Q: What is the target?

A: It is a bacterial protein containing a Knr4/Smi1-like domain.

Q: The target sequence is: MEIIEIIKKIEQDSNCRLVKRITDFTSELALPKDLNYFFSKYDSLQMFLDKPYGIKIVSSNEFIPTSKRLYPEDDVIWEELEGDISNEWYLIAESEQINQYISIDMSKSHFGYCYDSFLETHATPGDSQIIAKSFTELLEHLYSSKGENWFWLAENFESYGDAYDGR

The starting design, a 74-residue minibinder, is: MKEKMKEMRKVQRAVRKAKLEVLKRKLEGLPTDDPELDPSNYPGYEDYLEYKKEMFELRKHYSKALLDYFKENQ

In silico complex, binder last:
């Protein structure tokens, strides 16, 4: 499904709140095309916040390295992660439920891959499941789950593996 | 409860560091069977595994009733 098609479905769902951007979008980062489209058109997206597994897609000004969001002002952890592949992981979604975050990979080799960044396991080999291969795929899964579960925890979900596989 | 969480996060950080060193050595073609890289040798490792399992279960079984309770009492 294309990004425009999933956004159209989300716009029509009263359990989602999609707010159009009123300012120009610029970025010094090269973004995946679908994410660039999203940030260029929309300021925020909240999905199923009245459900146990409600989640928001970050605004463009919240699109920062996930480690900076999770470990604010912790120079010791940032030094421990220096040179790690997780430095290319940016925050794409977060939930008010117990510390669930989702990262999107900005590296060339895995550009647009999305990872489970649960606070207790973020940047931990073997605990960083690949849950989508693009922002569009992530939105499709989140929307289809209707805030009733994290889709990657369902027994029928077929994992793509771990972010650290082959690294 | 907060003291246990703080201690488990210290163990988690040590486990993560050891796993990352193993991956780095694999990429460099170096041996990875060094006992210093075995996280099972860290004090509190077994408690950490049980803690992680508990946190995974909490995440998987989070309910609307619990969410509504927090919203009403925040």
């Amino acid at each position: 499904m294309e990004i425009i098609e999933i956004i159209k479905k989300i716009e029509q769902d009263s359990n989602c709140r999609l707010v159009k951007r009123i300012t120009d979008f610029t970025s010094e980062l090269a973004l995946p095309k679908d994410l660039n489209y999203f940030f260029s058109k929309y300021d925020s997206l909240q999905m199923f916040l009245d459900k146990p597994y409600g989640i928001k897609i970050v605004s463009s000004n919240e699109f920062i390295p996930t480690s900076k969001r999770l470990y604010p002002e912790d120079d010791v952890i940032w030094e421990e992660l220096e040179g790690d592949i997780s430095n290319e992981w940016y925050l794409i979604a977060e939930s008010e439920q117990i510390n669930q975050y989702i990262s999107i990979d900005m590296s060339k080799s895995h550009f647009g891959y999305c990872y489970d960044s649960f606070l207790e396991t973020h940047a931990t080999p073997g605990d960083s499941q690949i849950i989508a291969k693009s922002f569009t795929e992530l939105l499709e899964h989140l929307y289809s789950s209707k805030g009733e579960n994290w889709f990657w925890l369902a027994e029928n979900f077929e994992s793509y593996g771990d972010a650290y596989d082959g690294r | 409860m907060k003291e246990k969480m703080k201690e488990m996060r210290k163990v988690q950080r040590a486990v993560r560091k050891a796993k990352l060193e193993v991956l780095k050595r694999k990429l460099e073609g170096l041996p990875t069977d060094d006992p210093e890289l075995d996280p099972s040798n860290y004090p509190g490792y077994e408690d950490y595994l049980e803690y992680k399992k508990e946190m995974f279960e909490l995440r998987k079984h989070y309910s609307k009733a619990l969410l509504d309770y927090f919203k009403e009492n925040q």

Where do they meet?

A: At a site made largely of loops, where the target's acidic E80, D116, E120 and D127 lie among nonpolar surfaces such as P52, Y53, F118 and P125. Binder helices 1 and 2 supply most contacts. The structures and the direction of every binding change come from computation, with no measurement to confirm them. Each variant is built on, and compared with, the best design so far, called the template.

Q: What happens when the binder takes R to V at position 16, K to R at 60 and K to A at 71?

A: The variant is predicted to impair binding greatly. In helix 1, R16 hydrogen-bonds to the target's H122 backbone and rests against A123 and T124; valine loses the bond and only grazes that pair. R60 adds a bond to the target's L153 backbone, and position 71 is peripheral, so losing R16 is the likeliest cause.

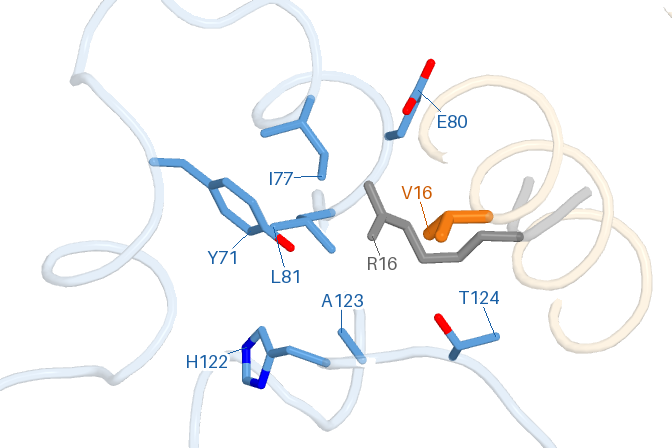
R to V at position 16 is shown near target H122, A123 and T124, with the old side chain gray, the new orange and the target's residues blue. The close-ups each come from a single predicted structure, whose polar contacts are dashed; the text follows the consensus of the predictions, so the two can differ.

Q: What about M to L at position 55 with L to I at 67?

A: This pair is expected to enhance affinity, and the variant becomes the template. In helix 2, leucine covers the target's F118 and E120 as methionine does, perhaps with less flexibility to lose. In helix 3, position 67 moves its faint contact from target D50, K51 and P52 to Q97. Neither replacement can be credited alone.

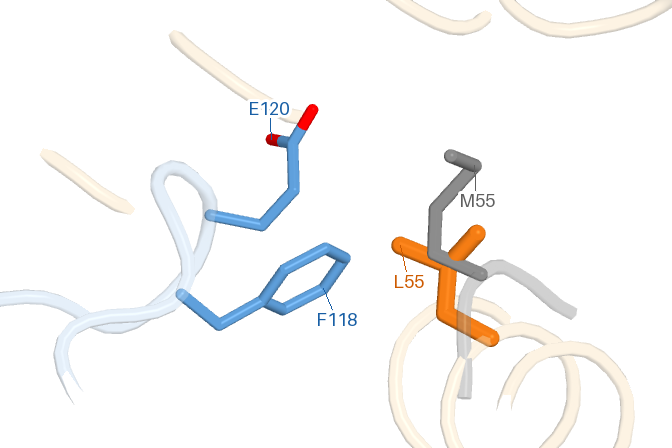
M to L at position 55 appears beside target F118 and E120.

Q: And L to M at position 20, L to K at 23 and F to S at 70?

A: That is far inferior by the score. Both leucines lie against the target's P125 and Y164. M20 hardly reaches them, and K23 trades that packing for a bond to the target's R167 backbone. S70 gives up target I98. Lost nonpolar contact probably explains the result.

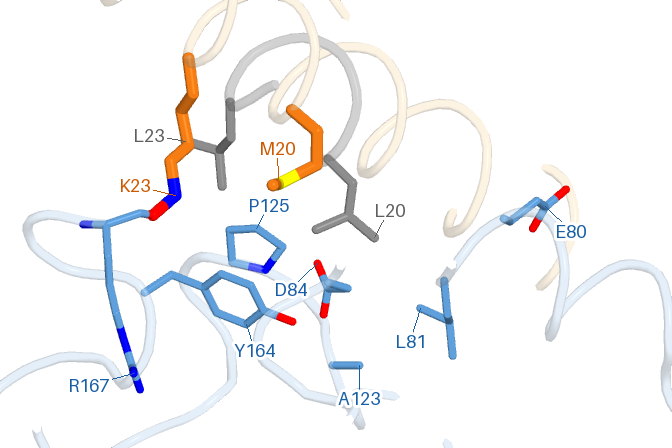
L to M at position 20 and L to K at 23 are drawn with target P125, Y164 and R167.

Q: How do K to M at position 52, Y to F at 62 and K to S at 71 fare?

A: Predicted binding is about unchanged, so the template stays. M52 exchanges a salt bridge with target D127 for contact with E120. In the binder's loop, F62 still meets target P52 and Y53, suggesting the hydroxyl matters little. Position 71 loses only a glancing contact.

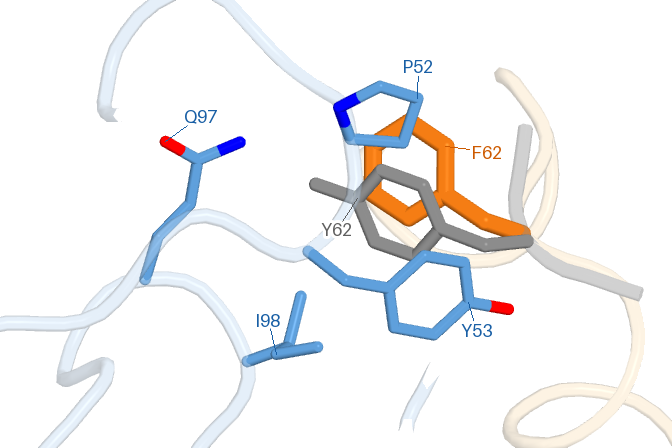
Y to F at position 62 is shown with target P52 and Y53.

Q: What of R to W at position 16 and Y to M at 62?

A: A large reduction in affinity is expected. Tryptophan loses the arginine's hydrogen bonds to target Y71 and H122, and the binder shifts, perhaps because the bulky ring fits poorly there. M62 keeps the backbone bond to target Y53.

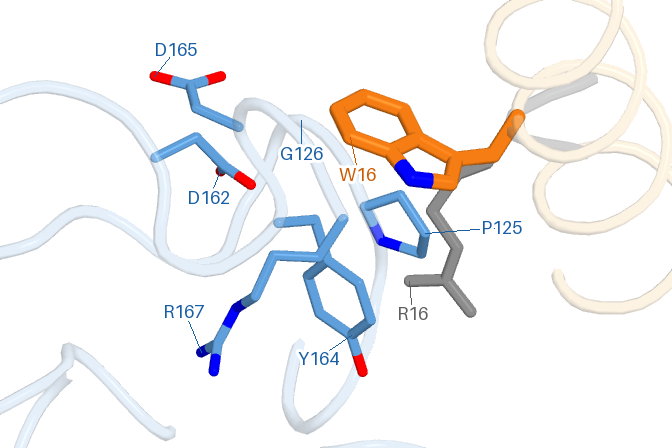
R to W at position 16 appears near target P125 and Y164, with the old binder overlaid on the new pose.

Q: Suppose the replacements are R to P at position 13, R to L at 16 and I to V at 67?

A: They are predicted to impair binding severely. The variant cannot be placed reliably, so its contacts are unknown. In the template, R13 pairs with target E80. Proline removes that charge and may disrupt helix 1, while leucine cannot make R16's side-chain hydrogen bonds.

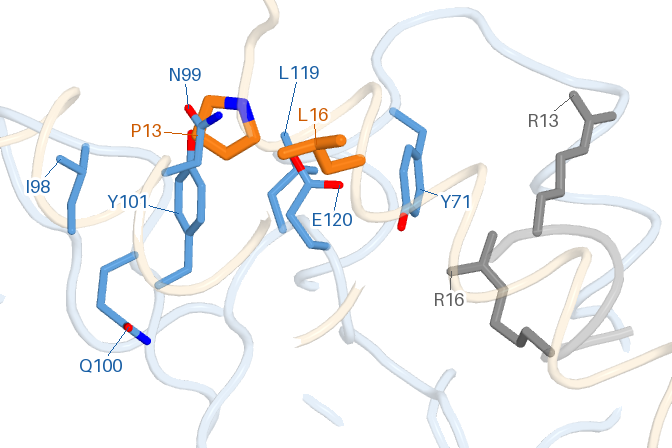
R to L at position 16 and R to P at 13 are overlaid on the template's pose, with target Y71, L119 and E120.

Q: And R to M at position 16 with F to D at 70?

A: By the score it is far inferior, again with no dependable placement. Methionine is long but lacks arginine's hydrogen-bonding tip, and aspartate would put a charge where F70 meets the target's nonpolar I98. Either could be responsible.

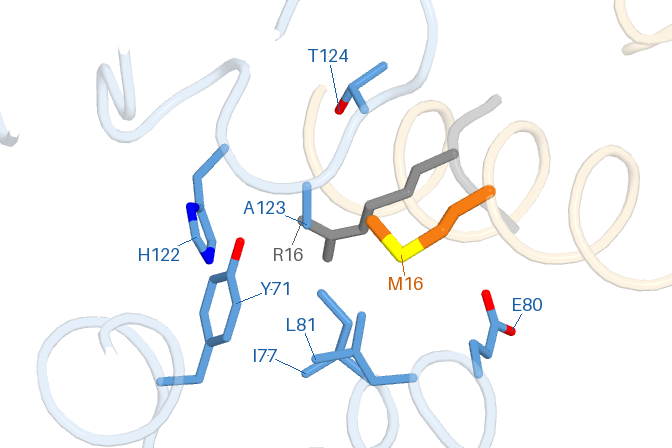
R to M at position 16 is drawn with target Y71, H122 and T124.

Q: What follows from R to Y at position 9, R to I at 59 and Y to S at 62?

A: The variant is expected to reduce affinity. Y9 loses the salt bridge to target E120. I59 still sits against target F118 and L153 but loses the bridge to D116 and the bond to Q100. S62 keeps only its backbone bond to target Y53. The missing charge pairs plausibly matter on this acidic surface.

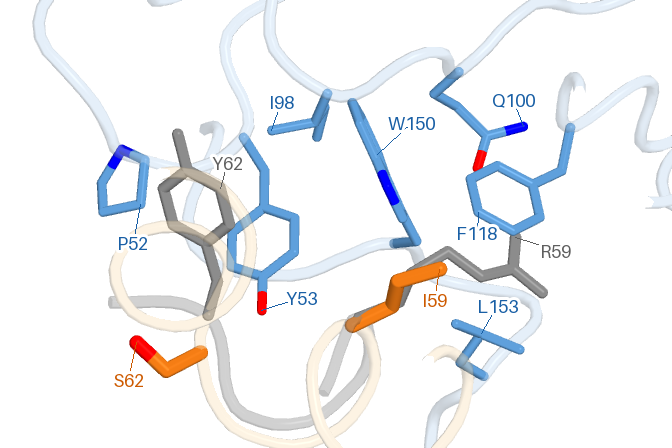
R to I at position 59 and Y to S at 62 appear with target Y53, Q100 and F118.

Q: How about R to Y at position 13, K to W at 19 and L to H at 55?

A: Binding is predicted to be greatly impaired. Y13 loses the bridge to target E80, and W19 loses the bond to the target's P125 backbone, although it reaches Y164 and R167. H55 keeps leucine's neighbours. The binder shifts, possibly because helix 1 has lost polar anchors.

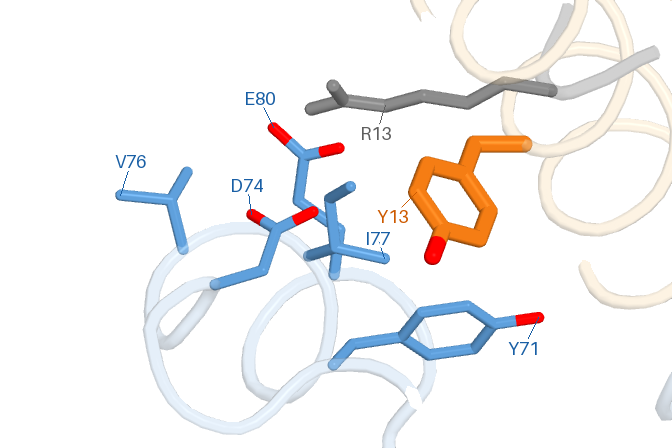
R to Y at position 13 is shown near target I77 and E80.

Q: And Y to F at position 51, L to R at 55 and H to D at 61?

A: These helix 2 replacements are expected to reduce affinity sharply. R55 gains a salt bridge with target E120 but leaves F118, while positions 51 and 61 lose only faint contacts. Helix 1 also loses bonds to target T124 and Y71, so the new charge may unsettle nearby interactions.

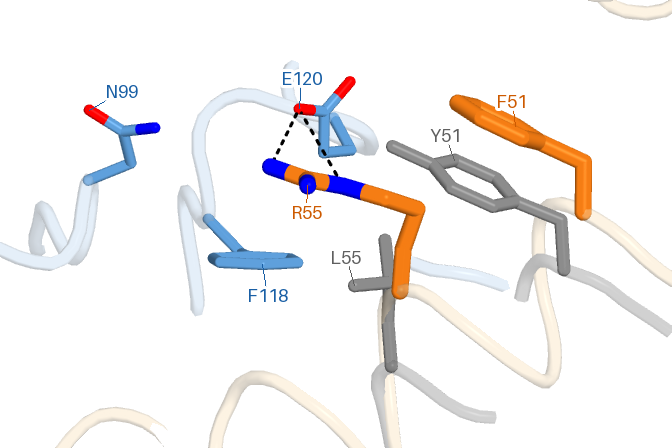
L to R at position 55 and Y to F at 51 are drawn with target F118 and E120.

Q: What do R to M at position 9, Y to F at 48 and F to E at 56 do?

A: The result is inferior by the score. M9 touches target L119 and E120 but cannot form the salt bridge, which may explain the decline. Position 48 loses marginal contacts, and neither residue at 56 holds a steady one in this comparison.

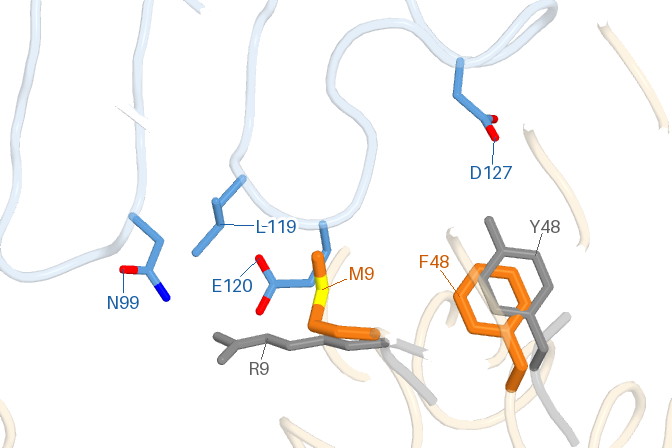
R to M at position 9 and Y to F at 48 appear with target L119, E120 and D127.

Q: What about R to V at position 16, K to N at 17 and Y to R at 48?

A: A large impairment of binding is predicted. No trustworthy pose emerges. The template's K17 leans on target E80 and its Y48 only skims the surface, so the removal of R16's hydrogen bonds is again the main suspect.

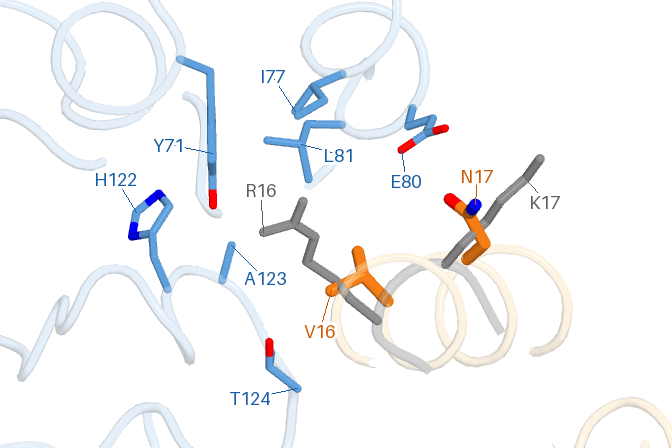
R to V at position 16 and K to N at 17 are overlaid on the template's pose near target Y71, E80 and H122.

Q: And E to K at position 46, Y to D at 62 and F to L at 70?

A: This variant is superior by the score and becomes the template. L70 meets target N99 as well as I98. D62 largely withdraws from target P52 and Y53, and the binder's S63 settles against them, suggesting that helix 3 seats better. Position 46 has no stable contact either way, though lysine may suit the acidic target. The individual contributions are unresolved.

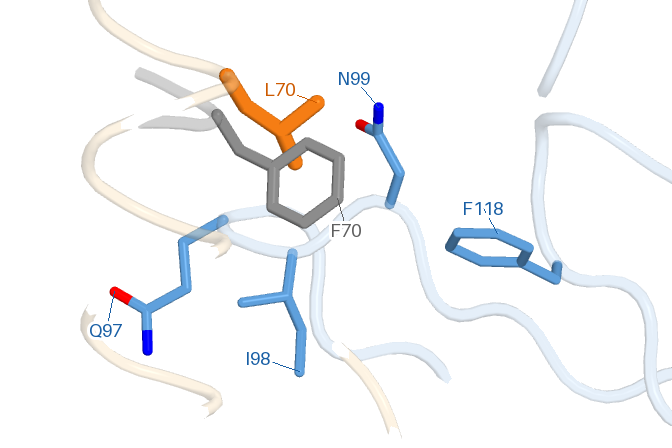
F to L at position 70 is shown beside target I98 and N99.

Q: How do L to K at position 20 and S to R at 63 compare?

A: They are predicted to impair binding. Yet K20 keeps leucine's contacts and adds a salt bridge to target D84 and hydrogen bonds to A123 and Y164, while R63 additionally reaches target I98. These contacts do not explain the outcome. Burying charge may be costly, and the binder's F56 also leaves target F118 and T121.

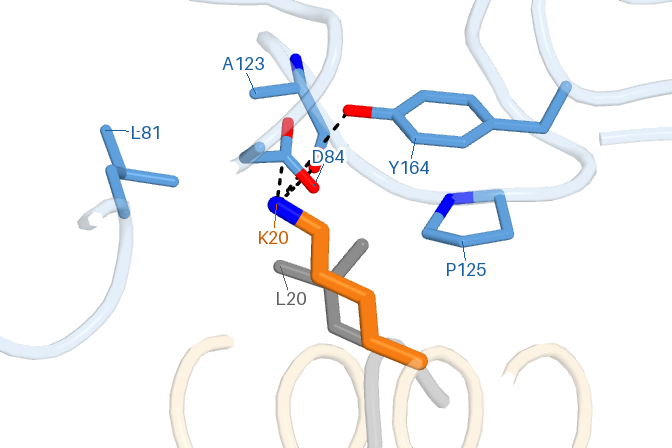
L to K at position 20 is drawn with target D84, A123 and Y164.

Q: What happens with Q to Y at position 12, S to V at 63 and D to K at 68?

A: Expected affinity is about the same, and the template stays. Y12 exchanges hydrogen bonds to target E120 and T124 for others to Y71, L119 and H122. V63 loses the bond to the target's P52 backbone but gains contact with I98, and position 68 stays off the interface. The trades appear to balance.

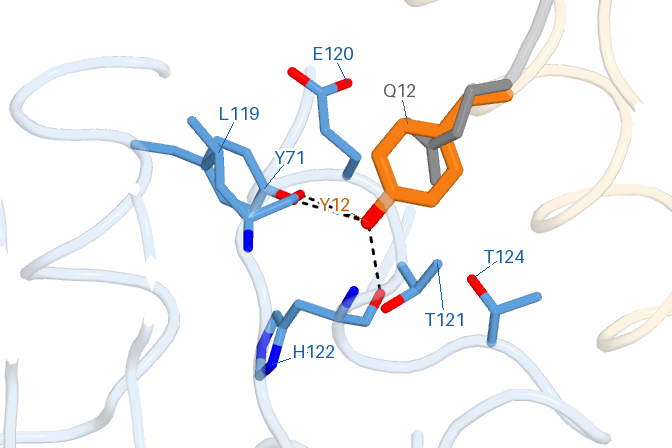
Q to Y at position 12 appears with target Y71, L119 and H122.

Q: Which design is best overall?

A: The one combining M to L at position 55, L to I at 67, E to K at 46, Y to D at 62 and F to L at 70. It is far superior to the start by the score, with a confidently predicted interface.

Its sequence is: MKEKMKEMRKVQRAVRKAKLEVLKRKLEGLPTDDPELDPSNYPGYKDYLEYKKELFELRKHDSKALIDYLKENQ

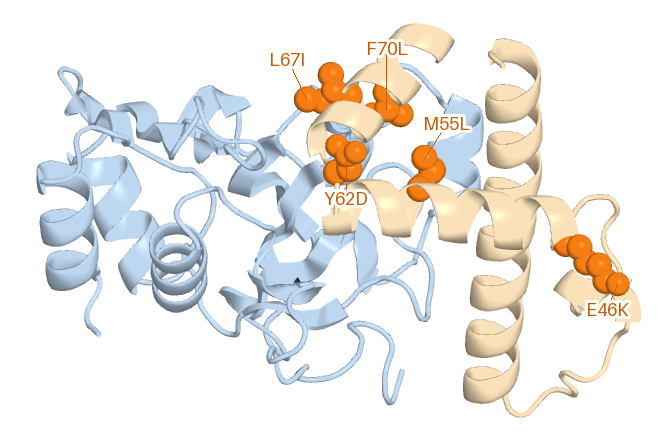
The final complex shows the target in pale blue, the binder in pale orange and side chains differing from the start as orange spheres.

Q: What does this target want from a binder?

A: The predictions favor arginines at binder positions 9, 13 and 59, paired with target E120, E80 and D116, and especially at 16, bonding to target Y71 and H122. Every variant lacking R16 is far inferior by the score, although each carries other replacements too.

They also favor nonpolar side chains at binder positions 20 and 23 against target P125 and Y164, at 55 and 56 around target E120 and F118, and at 66, 67 and 70 along target I98. Binder position 62 need not be aromatic, and 12 and 63 seem to allow alternatives. The predictions argue against proline within helix 1, trading those arginines for uncharged residues, and putting charges at 20, 23 or 55, even where a new salt bridge or hydrogen bond forms.